The binder covered a largely β-stranded face of the F0F1-type ATP synthase epsilon subunit from Candidatus Carsonella, where exposed hydrophobic side chains lay beside an open strand edge and a rim of charged residues. Every structure and outcome described here was computed, not measured in an assay.

Target sequence: MNVFIISEYNEVFYSDINLVRLFFNKNSFSVMNNHVPTIGRISVISFKKKDKIYLYCLKNAHFIQKKNFLNIICDNYELL

Starting binder, 81 residues: NEDDVAALQALLAAIRSKAASKLSGKRGKRILKEYRGFLDDDDDDKIQVVLFDENGNMKIKEIDKSKLSPEQKKALKAALQ

At the start, the binder's first helix set L8, L11, L12 and I15 around target I39. Its second helix laid Y35 and F38 against target I64, and its first strand paired backbone to backbone with target P37 and I39. Each variant was made from the best design so far, the parent sequence, and compared with it. All changes were to the binder.

L8→F/K18→E was predicted to render the binder less potent at binding the target. Phenylalanine still touched target I39, as leucine had. Lysine, in the same first helix, had lain against target I73 and C74 and formed a salt bridge with D75, whereas glutamate only hydrogen-bonded to target H62. Placing an acid near D75 was a plausible cost, though the two changes were not separated.

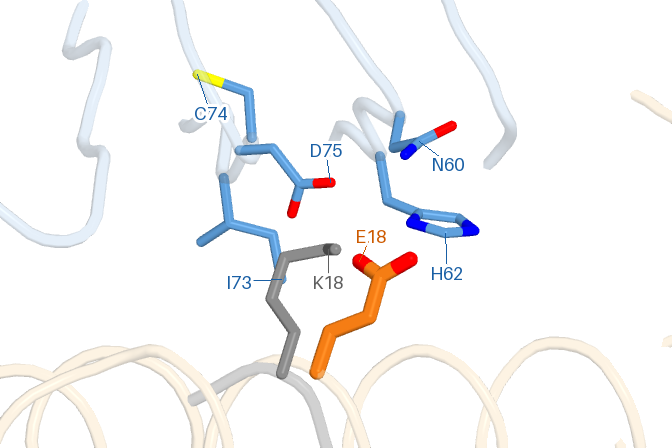
K18→E near target H62, I73, C74 and D75, with the old side chain gray, the new one orange and target residues blue. The close-ups each come from a single predicted structure, whose polar contacts are dashed; the text goes by what most predictions agree on, which may be fewer bonds.

L8→H likely made a far looser binder. Leucine had rested on target I39, and with histidine the binder could not be placed with confidence. A polar ring may be a poor partner for that aliphatic side chain, but no reliable contacts were available to confirm this.

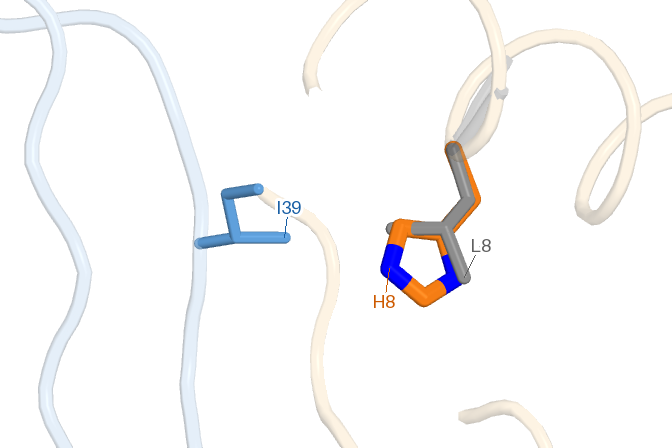
L8→H beside target I39.

Where F52→P was made, predicted affinity climbed. Proline, in the first strand, kept phenylalanine's contact with target F24 and also reached target R41. Nearby, binder V50 gained a backbone hydrogen bond to R41 and a contact with target F63. The compact, rigid residue may have let the strands pair further along. This variant became the parent sequence.

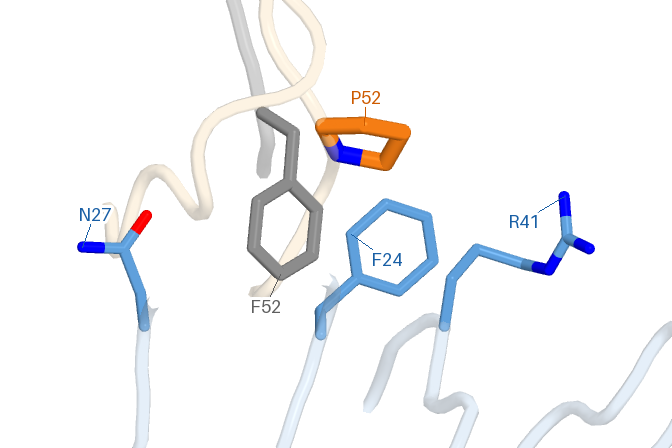
F52→P with target F24, N27 and R41.

Upon D40→L, the modelled complex formed about as readily as before. This aspartate in the second helix had only grazed target K66, and leucine found no lasting partner. Binder D41 took over the salt bridge to K66 from binder D42, so neighboring acids seemed able to stand in for one another. The change was not kept.

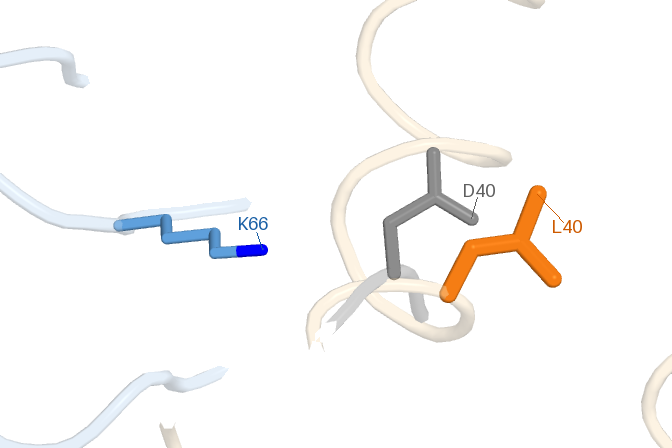
D40→L near target K66.

The binder bearing I15→V/V50→E was expected to stick to the target worse than the parent sequence. In the first helix, valine kept target H62 but no longer reached I39. In the strand, glutamate left target F29 and F63 for F24 and R41, and the backbone-to-backbone bond with R41 was lost. A charge probably suited that aromatic patch poorly, although the shorter residue at 15 may have contributed.

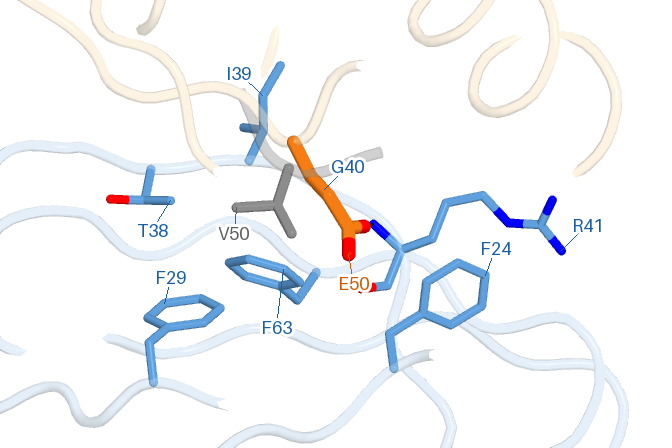
V50→E among target F24, F29, I39, R41 and F63.

Computed binding after L11→D/R30→K was worse than that of the parent sequence. Leucine had covered target I39, G40 and R41, while aspartate touched only target H62, and binder V50 lost its backbone bond to R41. In the second helix, lysine kept neither arginine's contact with target F4 nor its salt bridge to E11. Either loss could have mattered.

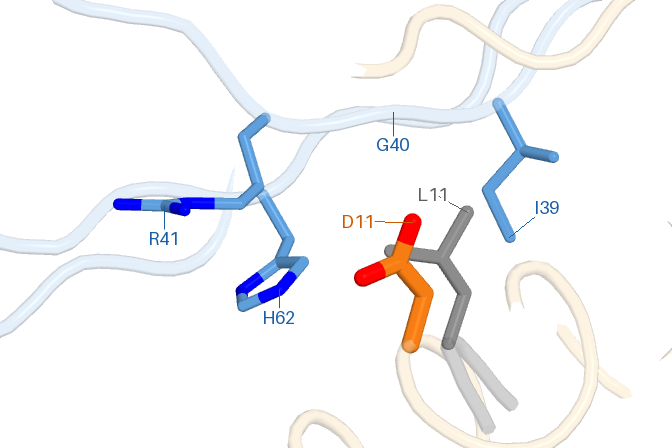
L11→D with target I39, G40, R41 and H62.

L8→Y/K18→Y lowered the binder's predicted potency. Tyrosine 8 stayed on target I39. Tyrosine 18 lay against target I73 and C74 and hydrogen-bonded to the C74 backbone, but gave up lysine's bonds to target D75 and the N60 backbone. Every ring tried at position 8 had now come with a setback, suggesting that leucine fitted best there, though only histidine was tested alone.

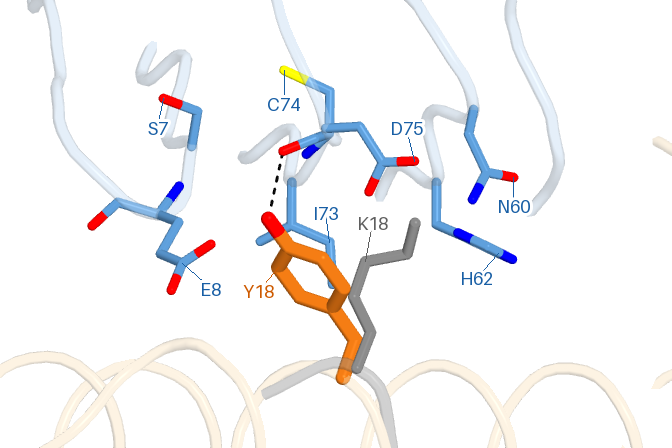
K18→Y beside target N60, I73, C74 and D75.

Y35→F/P52→H likely left the binder neither tighter nor looser. Without its hydroxyl, residue 35 lost a hydrogen bond to the target N71 backbone, and it retained I64 while leaving I39 and F63. Histidine touched target F24 but not R41, and binder V50's backbone bond to R41 disappeared. The contacts did not explain why these losses cost so little, although binder D43 did gain a salt bridge to target K67. The parent sequence stayed.

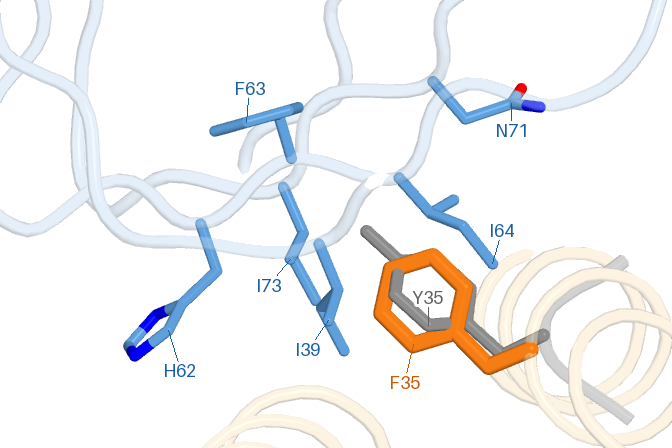
Y35→F with target I39, F63, I64 and N71.

With K18→W/Q48→L, modelled affinity rose. Tryptophan spread over target S7, I73 and C74 and hydrogen-bonded to D75, replacing lysine's salt bridge. An indole offers both a broad nonpolar face and a hydrogen-bond donor, which may suit a hydrophobic patch bordered by an acid. Leucine kept glutamine's strand pairing and its contacts with target V36 and T38, perhaps matching the valine better. Credit could not be divided, and both changes were carried forward.

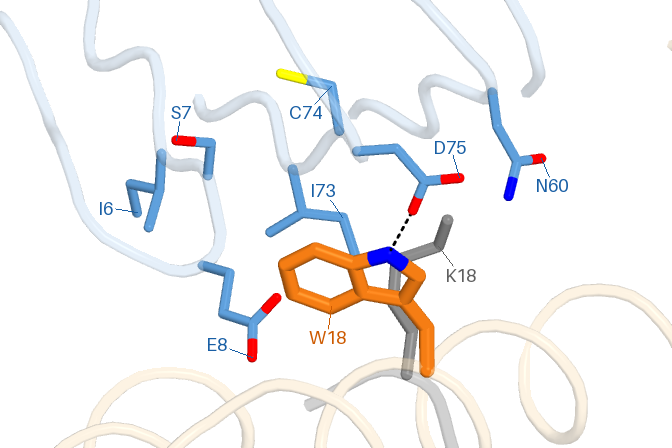
K18→W with target S7, I73, C74 and D75.

Upon S24→G/K46→I, the complex was predicted to form about as readily as the parent's. Loop position 24 had no stable contact with the target as either residue. In the first strand, lysine had merely brushed target V36 and P37, and isoleucine settled against V36. That peripheral contact brought no evident net benefit, and neither change was retained.

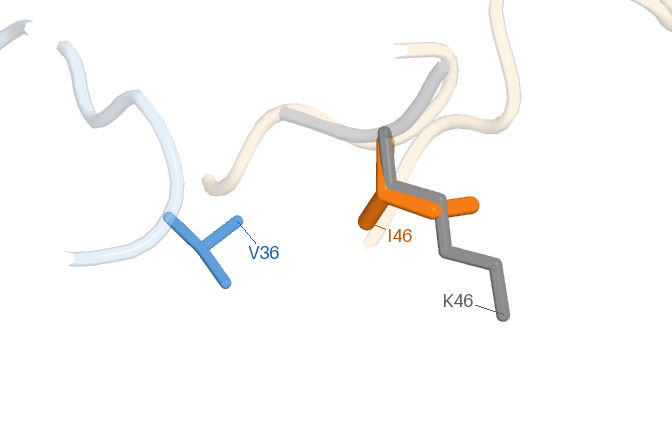
K46→I next to target V36.

The binder bearing W18→N/P52→W was computed to stick far worse than the parent sequence. Asparagine kept only target I73, giving up S7, C74 and the hydrogen bond to D75. Tryptophan 52 touched target F24 and N27 and bonded to the R41 backbone, but binder L11 lost hold of target R41 and H62. Reduced coverage at one site and extra bulk at the other may both have hurt.

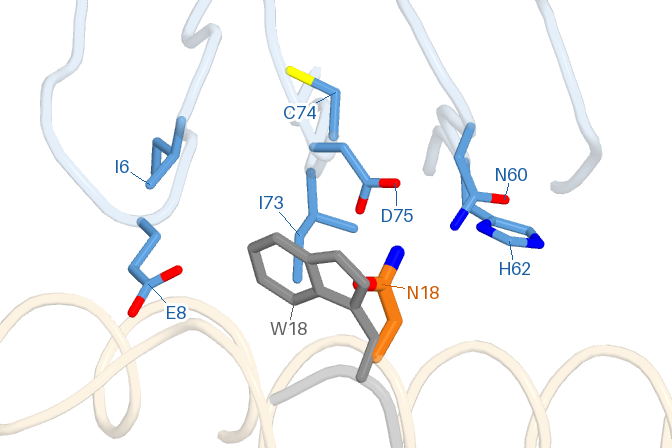
W18→N near target I73, C74 and D75.

Predicted binding after F38→Y/L48→A fell below that of the parent sequence. Tyrosine remained against target P37, T38, I39 and I64 and added hydrogen bonds to the backbone of that P37 to I39 stretch, but lost K66. Alanine preserved the strand pairing yet no longer reached target V36. The new bonds may not have repaid the cost of burying a hydroxyl, or the smaller residue at 48 may have been responsible.

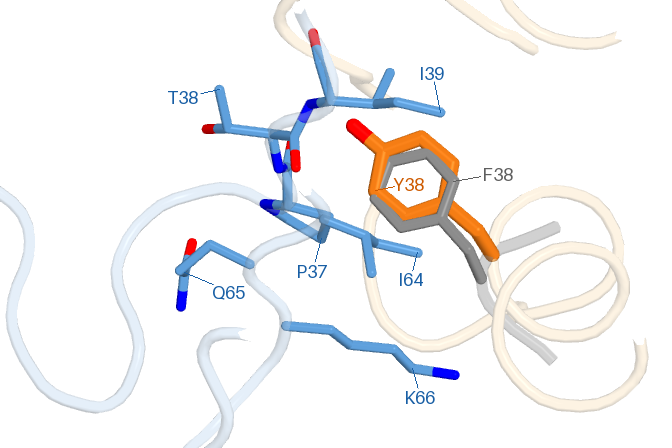
F38→Y among target P37, T38, I39, I64 and K66.

W18→K/F38→D appeared, in the prediction, to make the binder less potent. Lysine restored the salt bridge to target D75 and kept I73 and C74, though not S7. Aspartate stayed near target I64 and K66 but abandoned P37, T38 and I39. Removing both aromatic rings probably sacrificed more nonpolar contact than the charges could make up.

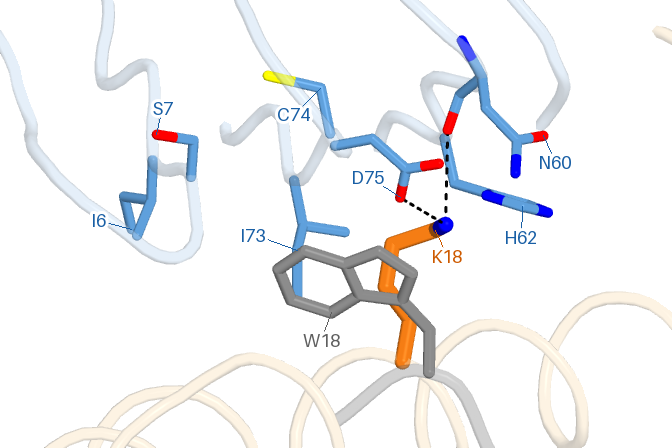
W18→K with target S7, N60, I73, C74 and D75.

I15→V/K46→I likely produced a tighter binder. Valine kept target H62 and I73 and released I39, while binder Y35 gained contact with I39 and binder I31 with I73. Isoleucine 46, like lysine, only skimmed target V36 and P37. The helices may have settled differently, but similar shifts had accompanied S24→G/K46→I without benefit, so the contacts did not clearly explain the gain. Each change had appeared earlier in another pairing, and together they now entered the parent sequence.

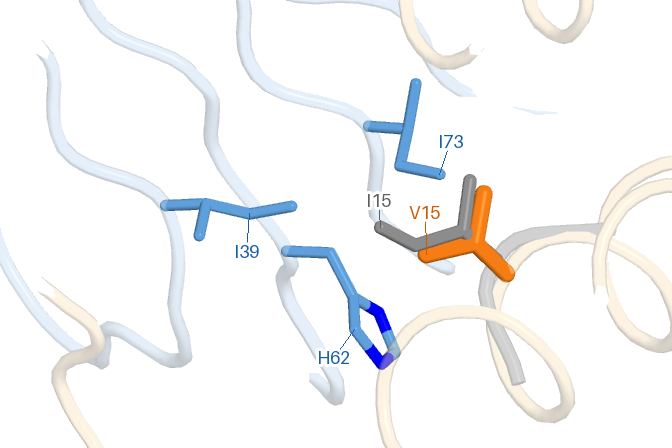
I15→V with target I39, H62 and I73.

Where K22→L/D41→I was made, computed affinity slipped. Leucine, in the first helix, touched target E8 as lysine had, but offered that acid no opposite charge. In the loop, isoleucine lost aspartate's contact and salt bridge with target K66, and binder D43's bridge to target K67 went too. These charged edges seemed to prefer complementary charges to hydrophobic residues.

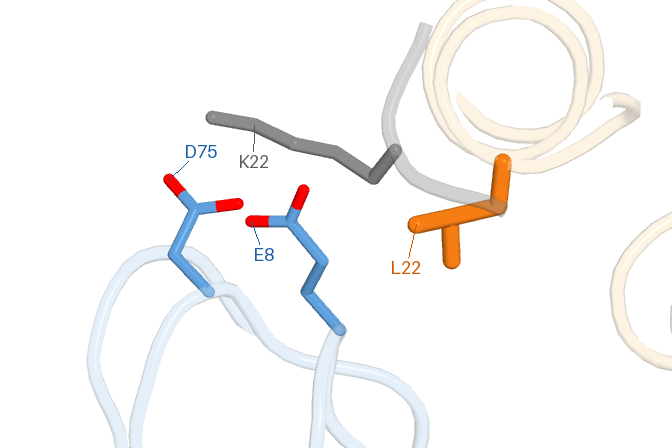
K22→L near target E8 and D75.

Upon I31→Y/F38→Y, the modelled complex formed far less readily. Tyrosine 31 kept target I73 and added I6. Tyrosine 38 retained phenylalanine's partners and again hydrogen-bonded to the target backbone from P37 to I39. The added contacts did not account for the decline. Crowding along the second helix or a buried hydroxyl was possible, and both variants with tyrosine at 38 had fared poorly.

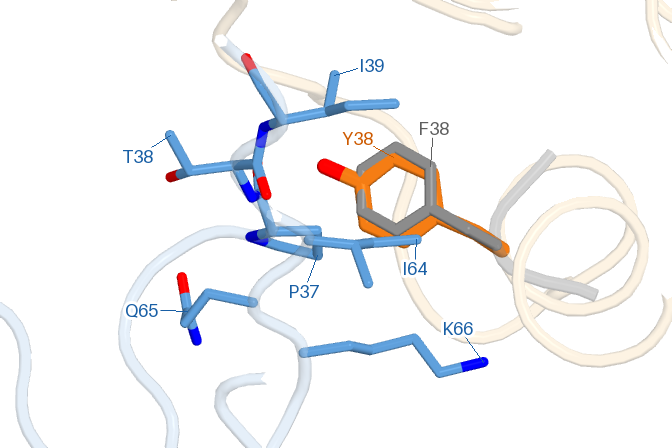
F38→Y against target P37, T38, I39, I64 and K66.

The binder bearing R30→Q/L51→I was expected to stick about as well as the parent sequence. By now arginine 30 lay only at the fringe of target F4, I6 and E11, and leucine 51, in the strand, at the fringe of target R41. Neither replacement made a persistent contact, so there was probably little to lose. The changes were not adopted.

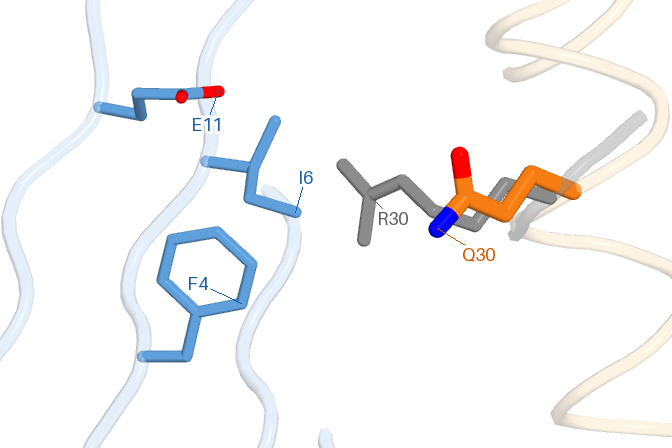
R30→Q near target F4, I6 and E11.

Predicted binding after L11→R/R27→E was far worse than that of the parent sequence. Arginine 11 hydrogen-bonded to target H62, but left I39 and G40 and brought a positive charge close to target R41. In the second helix, glutamate 27 lost arginine's bonds to the target S7 and E8 backbone and faced target E11 with a like charge instead of a salt bridge. Repulsion at both sites was a likely cause.

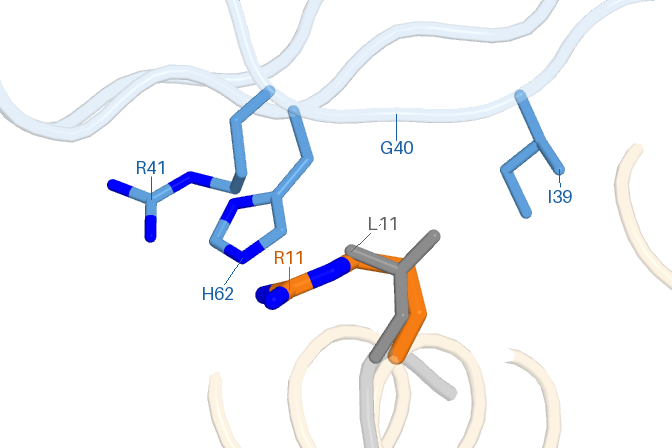
L11→R with target I39, G40, R41 and H62.

The best design overall was the one completed by I15→V/K46→I, which also carried K18→W, Q48→L and F52→P. It was predicted to bind far better than the starting binder, with a confidently modelled interface.

Final binder: NEDDVAALQALLAAVRSWAASKLSGKRGKRILKEYRGFLDDDDDDIILVVLPDENGNMKIKEIDKSKLSPEQKKALKAALQ

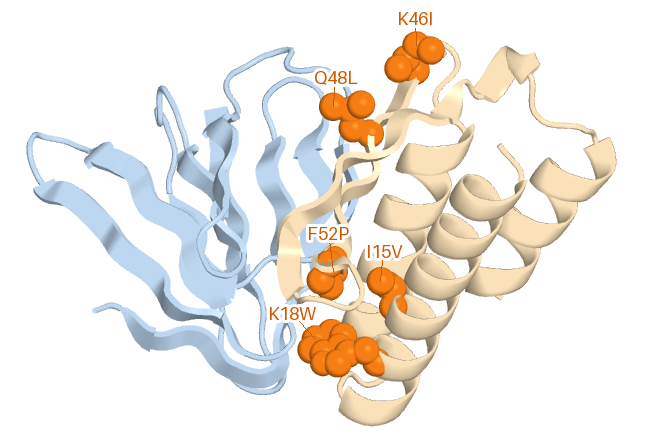
The whole final complex, with the target pale blue, the binder pale orange and side chains that differ from the start as orange spheres.

The predictions favored a nonpolar center around target I39 and I64, covered by binder L8, L11, Y35 and F38. Leucine was preferred at 8 and 11 and phenylalanine at 38, while 35 tolerated phenylalanine in one pairing. Beside this, they favored a strand paired with target P37, I39 and R41, carrying leucine at 48, valine at 50 over target F29 and F63, and proline at 52, the only gain traced to a single change. Around target I73, C74 and D75, the best design placed tryptophan at 18, with valine at 15 alongside.

At the rim, the predictions favored opposite charges: binder R27 against target E11, and binder D41 and D43 against target K66 and K67. Binder positions 24, 40 and 51 seemed to matter little. Although most of the evidence came from paired changes, the predictions argued against rings at 8, charges at 11, 38 or 50, tyrosine at 38, and like charges facing target E11, R41 or D75.